# Shaping an antibody Fv against an alphaproteobacterial transcriptional repressor

The target, a transcriptional repressor from Alphaproteobacteria (possibly one domain of it): MTSLTKNQEMVLGALSHAKAPMSAYAILDELRGEGFRAPPQVYRALEKLVAGGLVHRLESLNAFVACSHEDCHDTGLIAFAICEQCGLVSEFSDQAVSTRLTHWITDHQFTNTKTTIEIRGDCGTCSAA

The starting antibody Fv, with its heavy-chain and light-chain variable domains: VH: DVQLQESGPSLVKPSQTLSLTCSVTGDSISKRMNSWIRKFPGNRLEYMGYVLYDGDIDYNPSLKSRISITRDTSKNQYYLDLNSVTTEDTATYYCANKGSAYWGQGTLVTVSA VL: DIVLTQSPATLSVTPGNSVSLSCRASQSVLIFLHWYQQKSHESPRLLIKAASTLLSGIPSRFSGSGSGTDFTLSINSVETEDFGMYFCQQTGPGSITFGGGTKLEIK

The predicted pose of the binder on its target:
Amino acid sequence: MTSLTKNQEMVLGALSHAKAPMSAYAILDELRGEGFRAPPQVYRALEKLVAGGLVHRLESLNAFVACSHEDCHDTGLIAFAICEQCGLVSEFSDQAVSTRLTHWITDHQFTNTKTTIEIRGDCGTCSAA
Amino acid sequence: DVQLQESGPSLVKPSQTLSLTCSVTGDSISKRMNSWIRKFPGNRLEYMGYVLYDGDIDYNPSLKSRISITRDTSKNQYYLDLNSVTTEDTATYYCANKGSAYWGQGTLVTVSA
Amino acid sequence: DIVLTQSPATLSVTPGNSVSLSCRASQSVLIFLHWYQQKSHESPRLLIKAASTLLSGIPSRFSGSGSGTDFTLSINSVETEDFGMYFCQQTGPGSITFGGGTKLEIK
């Protein structure tokens, strides 16, 4: 991870201040006053930020969040809990879950290219549970 | 069966501070995101702000210079202070949680000389 | 701020007919759009959360759809108890905002 370009810094900034995940189009709309004019500018920045681990894509929402943990360079499996009421995203990893999934993948000779774990529901402050 | 109840004055003079209390029963405010919302004449709703279980606060930017939301977890109450009111602050004030499954009855506050 | 535009402002309907209420967001809020009903002299009541999830105790004639910027609340076979105000609310990436409301009234 090297220095960020100006566009990458602005996209990361928008996501870091957001209270819920944002689509690429929502990011473009927010940054229009900062010289962003077209979706490709946002997509290129997101591509680099995701590759660098500073941003995560939430597949079930087709949306993005800033990484919320200091170990954003972690190579382990990251899971996301998404609150459907307030948009809070909690990221976590668990070695036991990662090990069990790796074991299954190895046992079935699966060529793994991507693993996504997303939990959707209500966070504790939004639900009675 | 969570219940929220607003209390406070129904009439406030311009330039004064509007102070309201939300009393909560059936749940602990220390577990919730505790919000204030107001409804103006003409049916416009405005989200005013919240206080979280850990004391973290977020205010509507349009009100940030004059709003304060506080709580007393021992009384299971949280509070709204709105400074320097004008007649444009006349509204029905509701306490609610974020995500708004539970609302109080609302209290009409009129700002008038 | 994300502006929610509700249309129509007033909707007159004969009981038994079906209606759709629109809420449009100025930027995407994904699924973080919620619908409230407020009858005269009552507090708002949450009907639908996360665009399409009907809360327990809400009649099945209510449904919600949409994602991103365009959302619809549908009432199949309106009953007399359904008349009142309907508001959308978003809890997306910015400050929480409400739509201006749609008044559902008897035709």

The site spans several stretches of the target, chiefly Ala18 to Met22, Leu61 and Ala63, the region around Glu84 to Gly87, and the tail from Asp122 onward. At the start, the light chain covers most of this surface, while the heavy chain reaches Lys19, Cys86 and the tail.

Antibody residues are labelled heavy-chain or light-chain, and all others belong to the target. Numbering is sequential along each chain and follows no antibody scheme. All structures and binding outcomes here are model predictions, so experiments might show something different.

## The light-chain loops around target Pro21

Does light-chain F32V make the antibody bind the target better?

No, it is predicted to bind worse. Light-chain Phe32, in CDR-L1, lies against Ala20, Pro21, Glu84 and Gly87, bridging separate stretches of the target. Valine is also hydrophobic, but probably too short to span that surface. The variant cannot be placed reliably on the target, so its contacts are unknown, and phenylalanine stays.

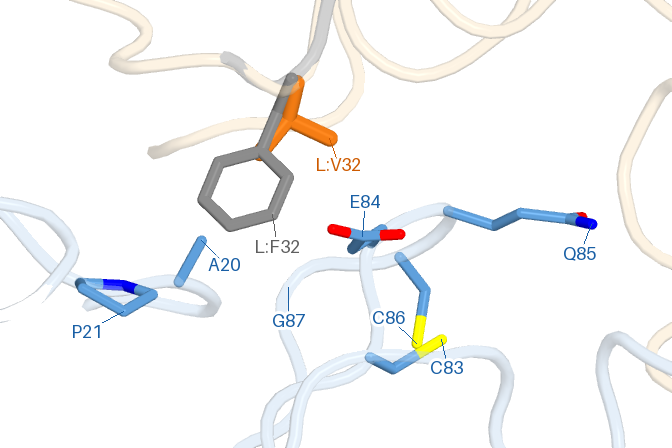
Light-chain F32V is laid onto the earlier pose near Ala20, Pro21, Glu84 and Gly87, with the old side chain gray, the new one orange and target residues blue. In every panel, a dashed line is a polar contact in that particular model; only those that persist from model to model count as bonds in the text.

What is the binding outcome of light-chain P93G?

A predicted reduction. Light-chain Pro93, in CDR-L3, rests against Ala18 and Met22, and its backbone hydrogen-bonds to that of Lys19. Glycine removes the ring and gives the loop more freedom, which may cost both packing and backbone alignment. No trustworthy pose is available to check this, and the starting sequence remains the working design.

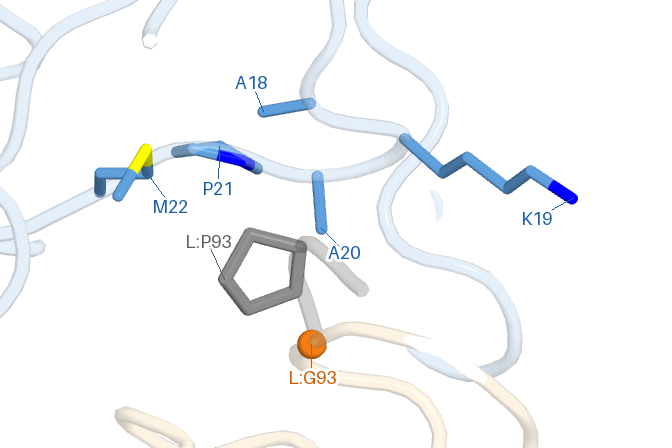
Light-chain P93G is shown beside target Ala18 to Met22.

## Target Glu84 to Cys86 and the tail

Do heavy-chain K98R and light-chain T91V together tend to improve or spoil binding?

They greatly improve predicted binding. Heavy-chain Lys98, in CDR-H3, touches Cys86, whereas the arginine lies against Cys126 in the tail. Light-chain Thr91 hydrogen-bonds to the Gln85 backbone, and valine trades that bond for nonpolar contact with Cys86.

The surroundings shift too. The backbone of heavy-chain Gly99 gains a hydrogen bond to Gln85, and light-chain Phe32 picks up Leu61 and Ile82 while losing Ala20. Light-chain Gln27 leaves Asp29, and light-chain Lys49 stops pressing on Gln85. The pair may seat the antibody more snugly, though neither substitution can be credited alone. Both enter the working design.

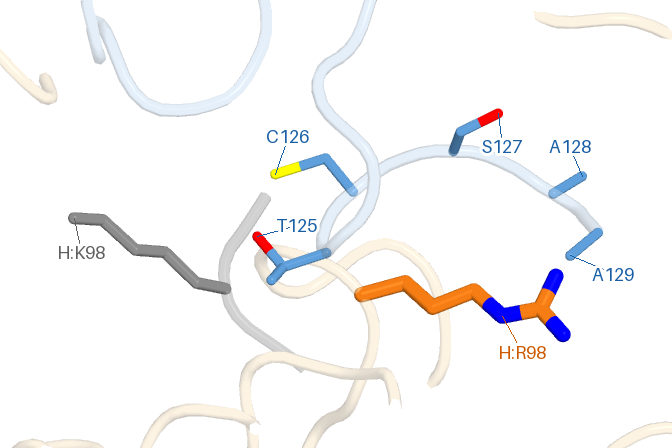
Heavy-chain K98R is shown near target Thr125 to Ala129, with the old antibody laid onto the new pose.

Does light-chain T53R strengthen the antibody's hold on the target?

Yes, it strengthens modelled binding. Light-chain Thr53, in CDR-L2, only grazes Glu84, while arginine forms salt bridges with Glu84 and Asp122. Nearby, light-chain Lys49 gains a hydrogen bond to Gln85. A long, positively charged side chain appears to suit this acidic patch, and the arginine is carried forward.

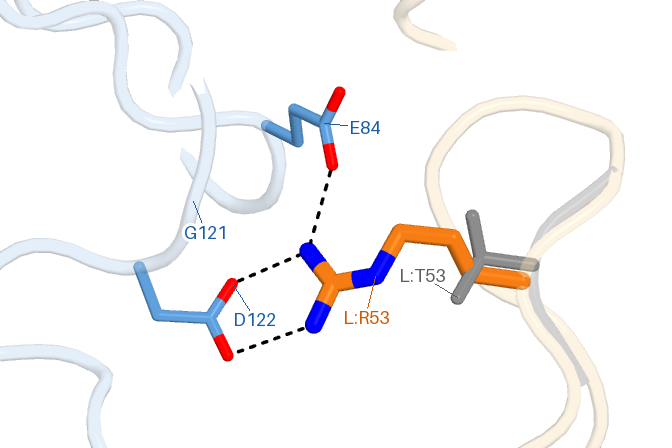
Light-chain T53R is shown with target Glu84, Gly121 and Asp122.

Does heavy-chain Y53P make the antibody bind better?

Yes, predicted binding goes up. Both tyrosine and proline at this CDR-H2 position touch Thr125, and the new contacts arise elsewhere. Heavy-chain Met33 forms a backbone-to-backbone hydrogen bond with Thr125, and heavy-chain Tyr102 meets Ala128. The smaller, more rigid proline may let the tail settle closer to the heavy chain. It joins the working design.

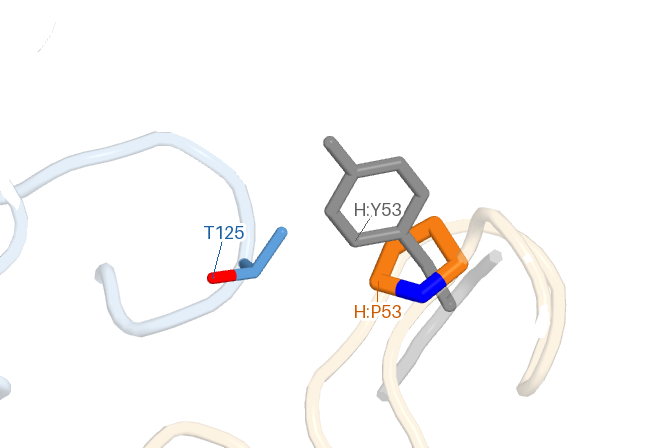
Heavy-chain Y53P is shown next to target Thr125.

## The rim near target Lys19 and Ala128

What does light-chain G94V do to binding?

There is no meaningful shift in the prediction. Light-chain Gly94 brushes Lys19, and valine makes similarly faint contact with Glu30. Among other changes, light-chain Gln27 gains a hydrogen bond to Asp29, while heavy-chain Asp58 loses its salt bridge with Lys19. The gains and losses may cancel, and glycine stays.

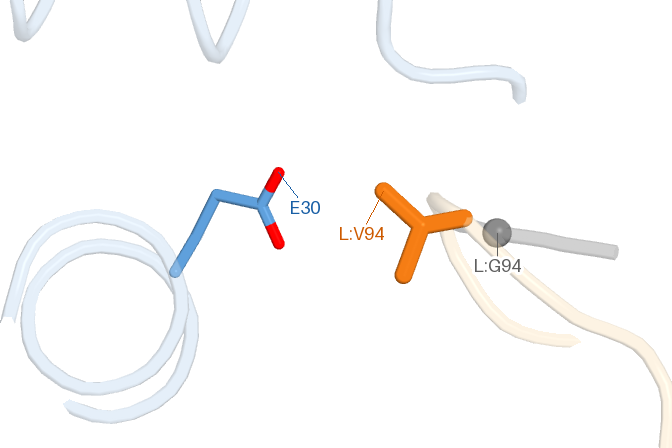
Light-chain G94V is shown with target Glu30.

Does heavy-chain R32T tend to help or harm binding?

It seems to do neither in the model. Heavy-chain Arg32, in CDR-H1, hydrogen-bonds to the Gly124 backbone and leans on Thr125, which threonine hardly reaches. In the variant, heavy-chain Arg98 takes up a bond to Gly124, while its bond to Ala128 and the contacts of heavy-chain Tyr102 with Ala128 disappear. The tail appears able to change partners at little cost. The working design keeps its arginine.

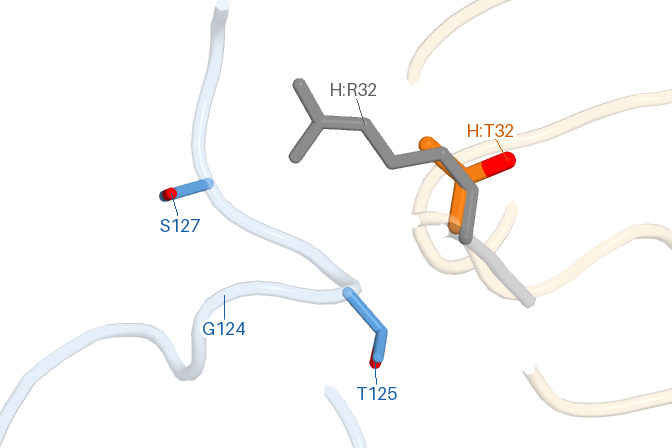
Heavy-chain R32T is shown with target Gly124, Thr125 and Ser127.

Does heavy-chain Y102V tighten the hold on the target?

No, computed binding stays roughly where it is. Heavy-chain Tyr102, in CDR-H3, touches Ala128 and hydrogen-bonds to its backbone, whereas valine makes no lasting contact. Meanwhile, a bond to the Ser127 backbone passes from heavy-chain Arg98 to heavy-chain Arg32. The tyrosine's grip near the end of the tail probably contributes little, and the substitution is not kept.

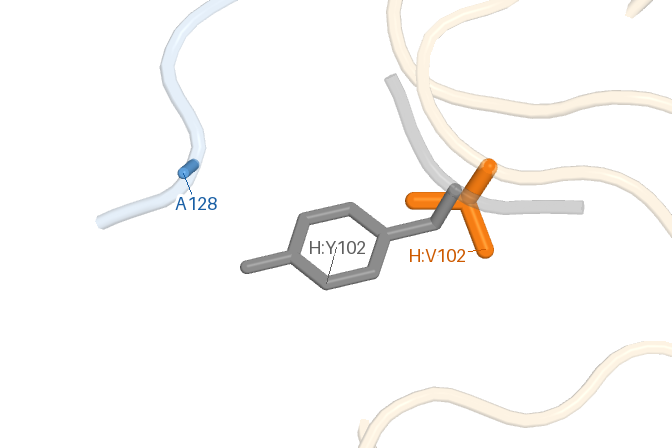
Heavy-chain Y102V is shown beside target Ala128.

## Target Asp122 to Cys126

Does reverting light-chain position 53, with R53T, make the antibody bind better?

No, it is expected to bind worse. The salt bridges to Glu84 and Asp122 vanish, leaving threonine in glancing contact with Glu84. The losses also include the hydrogen bond from light-chain Lys49 to Gln85 and the contact of light-chain Ile31 with Glu84. This mirrors the forward substitution and supports the idea that the patch favors positive charge. Arginine stays.

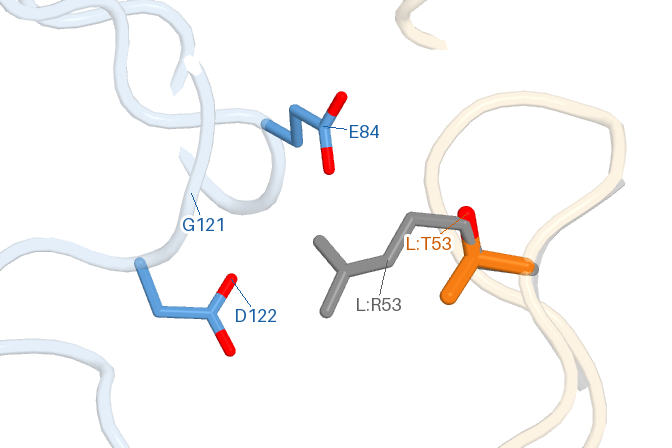
Light-chain R53T is shown with target Glu84, Gly121 and Asp122.

What is the effect of heavy-chain M33S on binding?

A reduction, according to the prediction. Serine keeps the backbone hydrogen bond that methionine makes with Thr125, so that bond does not explain the drop. However, heavy-chain Arg98 loses its contact with Cys126 and its bonds to the Ser127 and Ala128 backbones, although heavy-chain Arg32 picks up Ser127. Methionine's bulk may help position heavy-chain Arg98 against the tail, and methionine is retained.

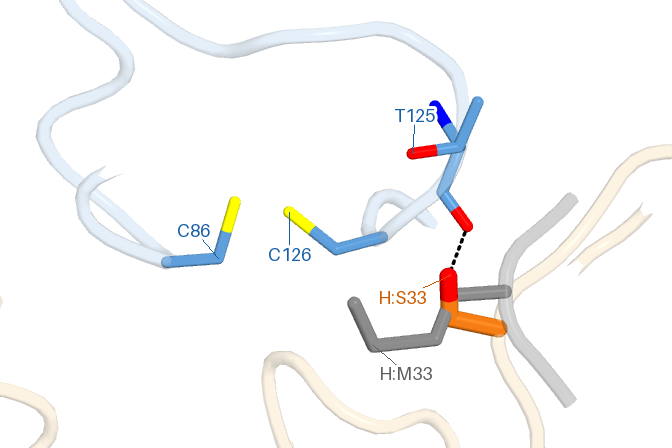
Heavy-chain M33S is shown with target Cys86, Thr125 and Cys126.

## The light-chain face from target Lys19 to Gln85

Is light-chain S95I likely to improve or spoil binding?

It is predicted to do neither. At this CDR-L3 position, neither serine nor isoleucine stays in touch with the target, and the only contact lost is between light-chain Phe32 and Ala20. Extra hydrophobic surface presumably offers little when it has nothing to cover. The working design is unchanged.

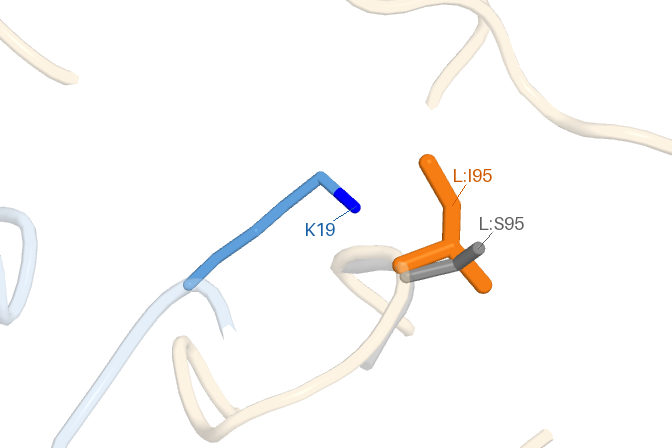
Light-chain S95I is shown with target Lys19.

Does light-chain H34T strengthen the antibody's grip?

No, predicted binding gets much weaker. Light-chain His34, in CDR-L1, lies against Gln85 and hydrogen-bonds to its backbone. Threonine can also form hydrogen bonds, but it makes no stable target contact, probably because it is too short. Heavy-chain Arg32 also loses Thr125, and light-chain Phe32 loses Ala20. Similar losses are tolerated in other variants, which points to the histidine's own contacts as the likelier cause. Histidine stays.

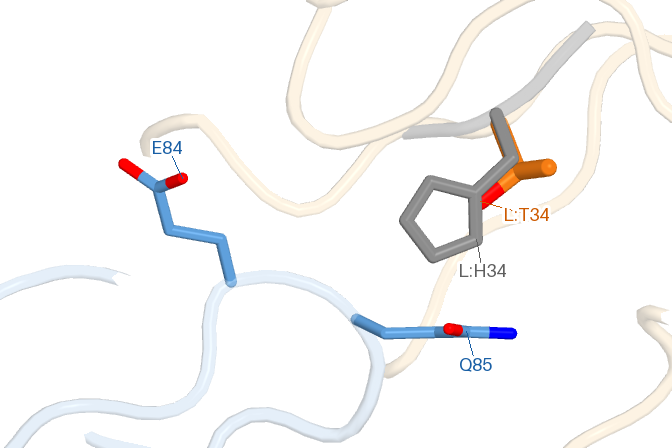
Light-chain H34T is shown beside target Glu84 and Gln85.

Do light-chain A50M and P93N together make the antibody bind better?

No, it binds far worse in the model. Light-chain Ala50, in CDR-L2, sits against Glu84, where methionine may be too bulky. Asparagine lacks the ring that light-chain Pro93 presents to Ala18 and Met22, and it may loosen the backbone that bonds to Lys19. The variant has no dependable pose, and the drop cannot be divided between the substitutions. Neither is kept.

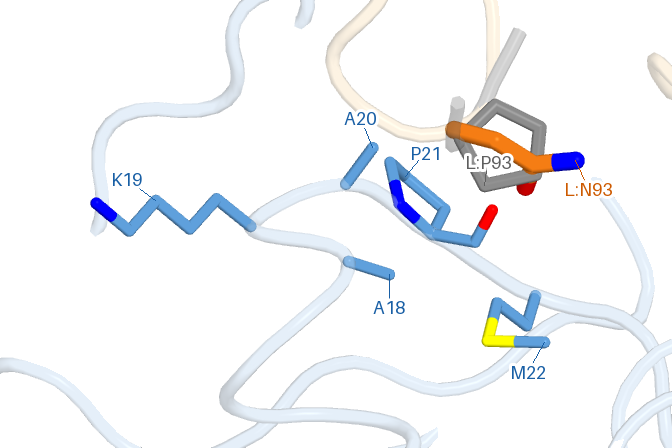
Light-chain P93N is shown with target Ala18 to Met22.

What is the binding outcome of light-chain F32S combined with light-chain P93V?

A large predicted reduction. In the working design, light-chain Phe32 contacts Ala20, Pro21, Leu61, Ile82, Glu84 and Gly87, a largely nonpolar surface that small, polar serine is unlikely to cover. Valine keeps light-chain position 93 hydrophobic but lacks proline's backbone constraint. The pose is too uncertain to show new contacts, though the result agrees with the single substitutions at both positions. Both original residues stay.

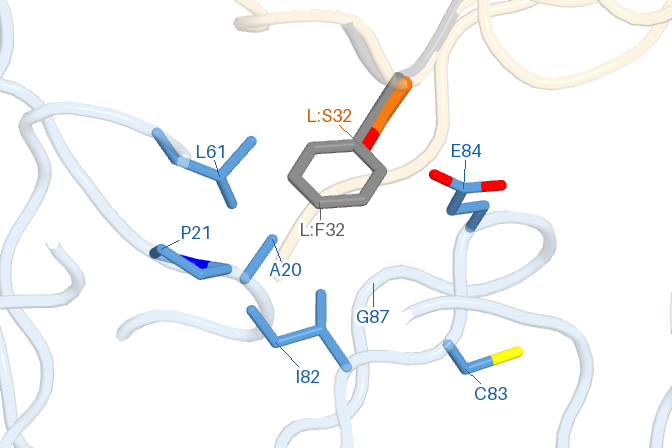
Light-chain F32S is laid onto the earlier pose among target Ala20, Pro21, Leu61, Ile82, Glu84 and Gly87.

## The whole interface

Which design comes out best?

It is the one carrying heavy-chain Y53P and K98R with light-chain T53R and T91V. It is predicted to bind far better than the start, with moderate confidence in the modelled interface.

Its sequence: VH: DVQLQESGPSLVKPSQTLSLTCSVTGDSISKRMNSWIRKFPGNRLEYMGYVLPDGDIDYNPSLKSRISITRDTSKNQYYLDLNSVTTEDTATYYCANRGSAYWGQGTLVTVSA VL: DIVLTQSPATLSVTPGNSVSLSCRASQSVLIFLHWYQQKSHESPRLLIKAASRLLSGIPSRFSGSGSGTDFTLSINSVETEDFGMYFCQQVGPGSITFGGGTKLEIK

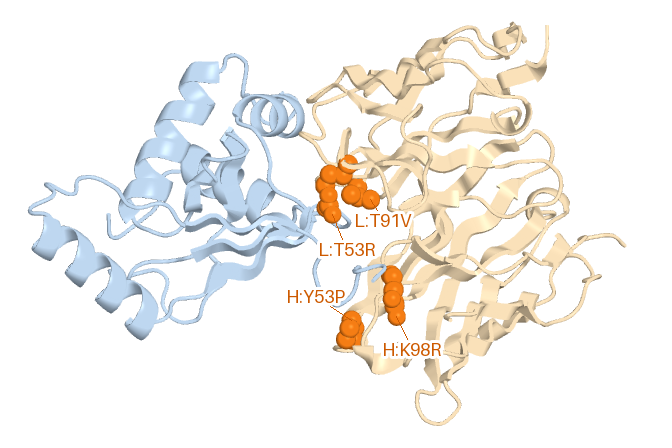
The final complex is shown with the target pale blue, the antibody pale orange and the side chains that differ from the start as orange spheres.

What does this target want from a binder?

On the light chain, the predictions favor a large aromatic at position 32 across the surface around Pro21 and Ile82, proline at 93 beside Ala18 to Met22, histidine at 34 reaching Gln85, and arginine at 53 facing Glu84 and Asp122. Along the tail, they favor compact proline at heavy-chain 53 and methionine over serine at heavy-chain 33. Heavy-chain Arg98 and light-chain Val91 are favored as a pair, meeting Cys126 and Cys86 respectively.

The predictions argue against shortening light-chain Phe32, His34 or Arg53, or replacing light-chain Pro93. Added bulk at light-chain 50 is suspect, but is not tested alone. The substitutions tried at heavy-chain 32 and 102 and light-chain 94 and 95 leave computed binding about the same, so these positions appear to allow more freedom.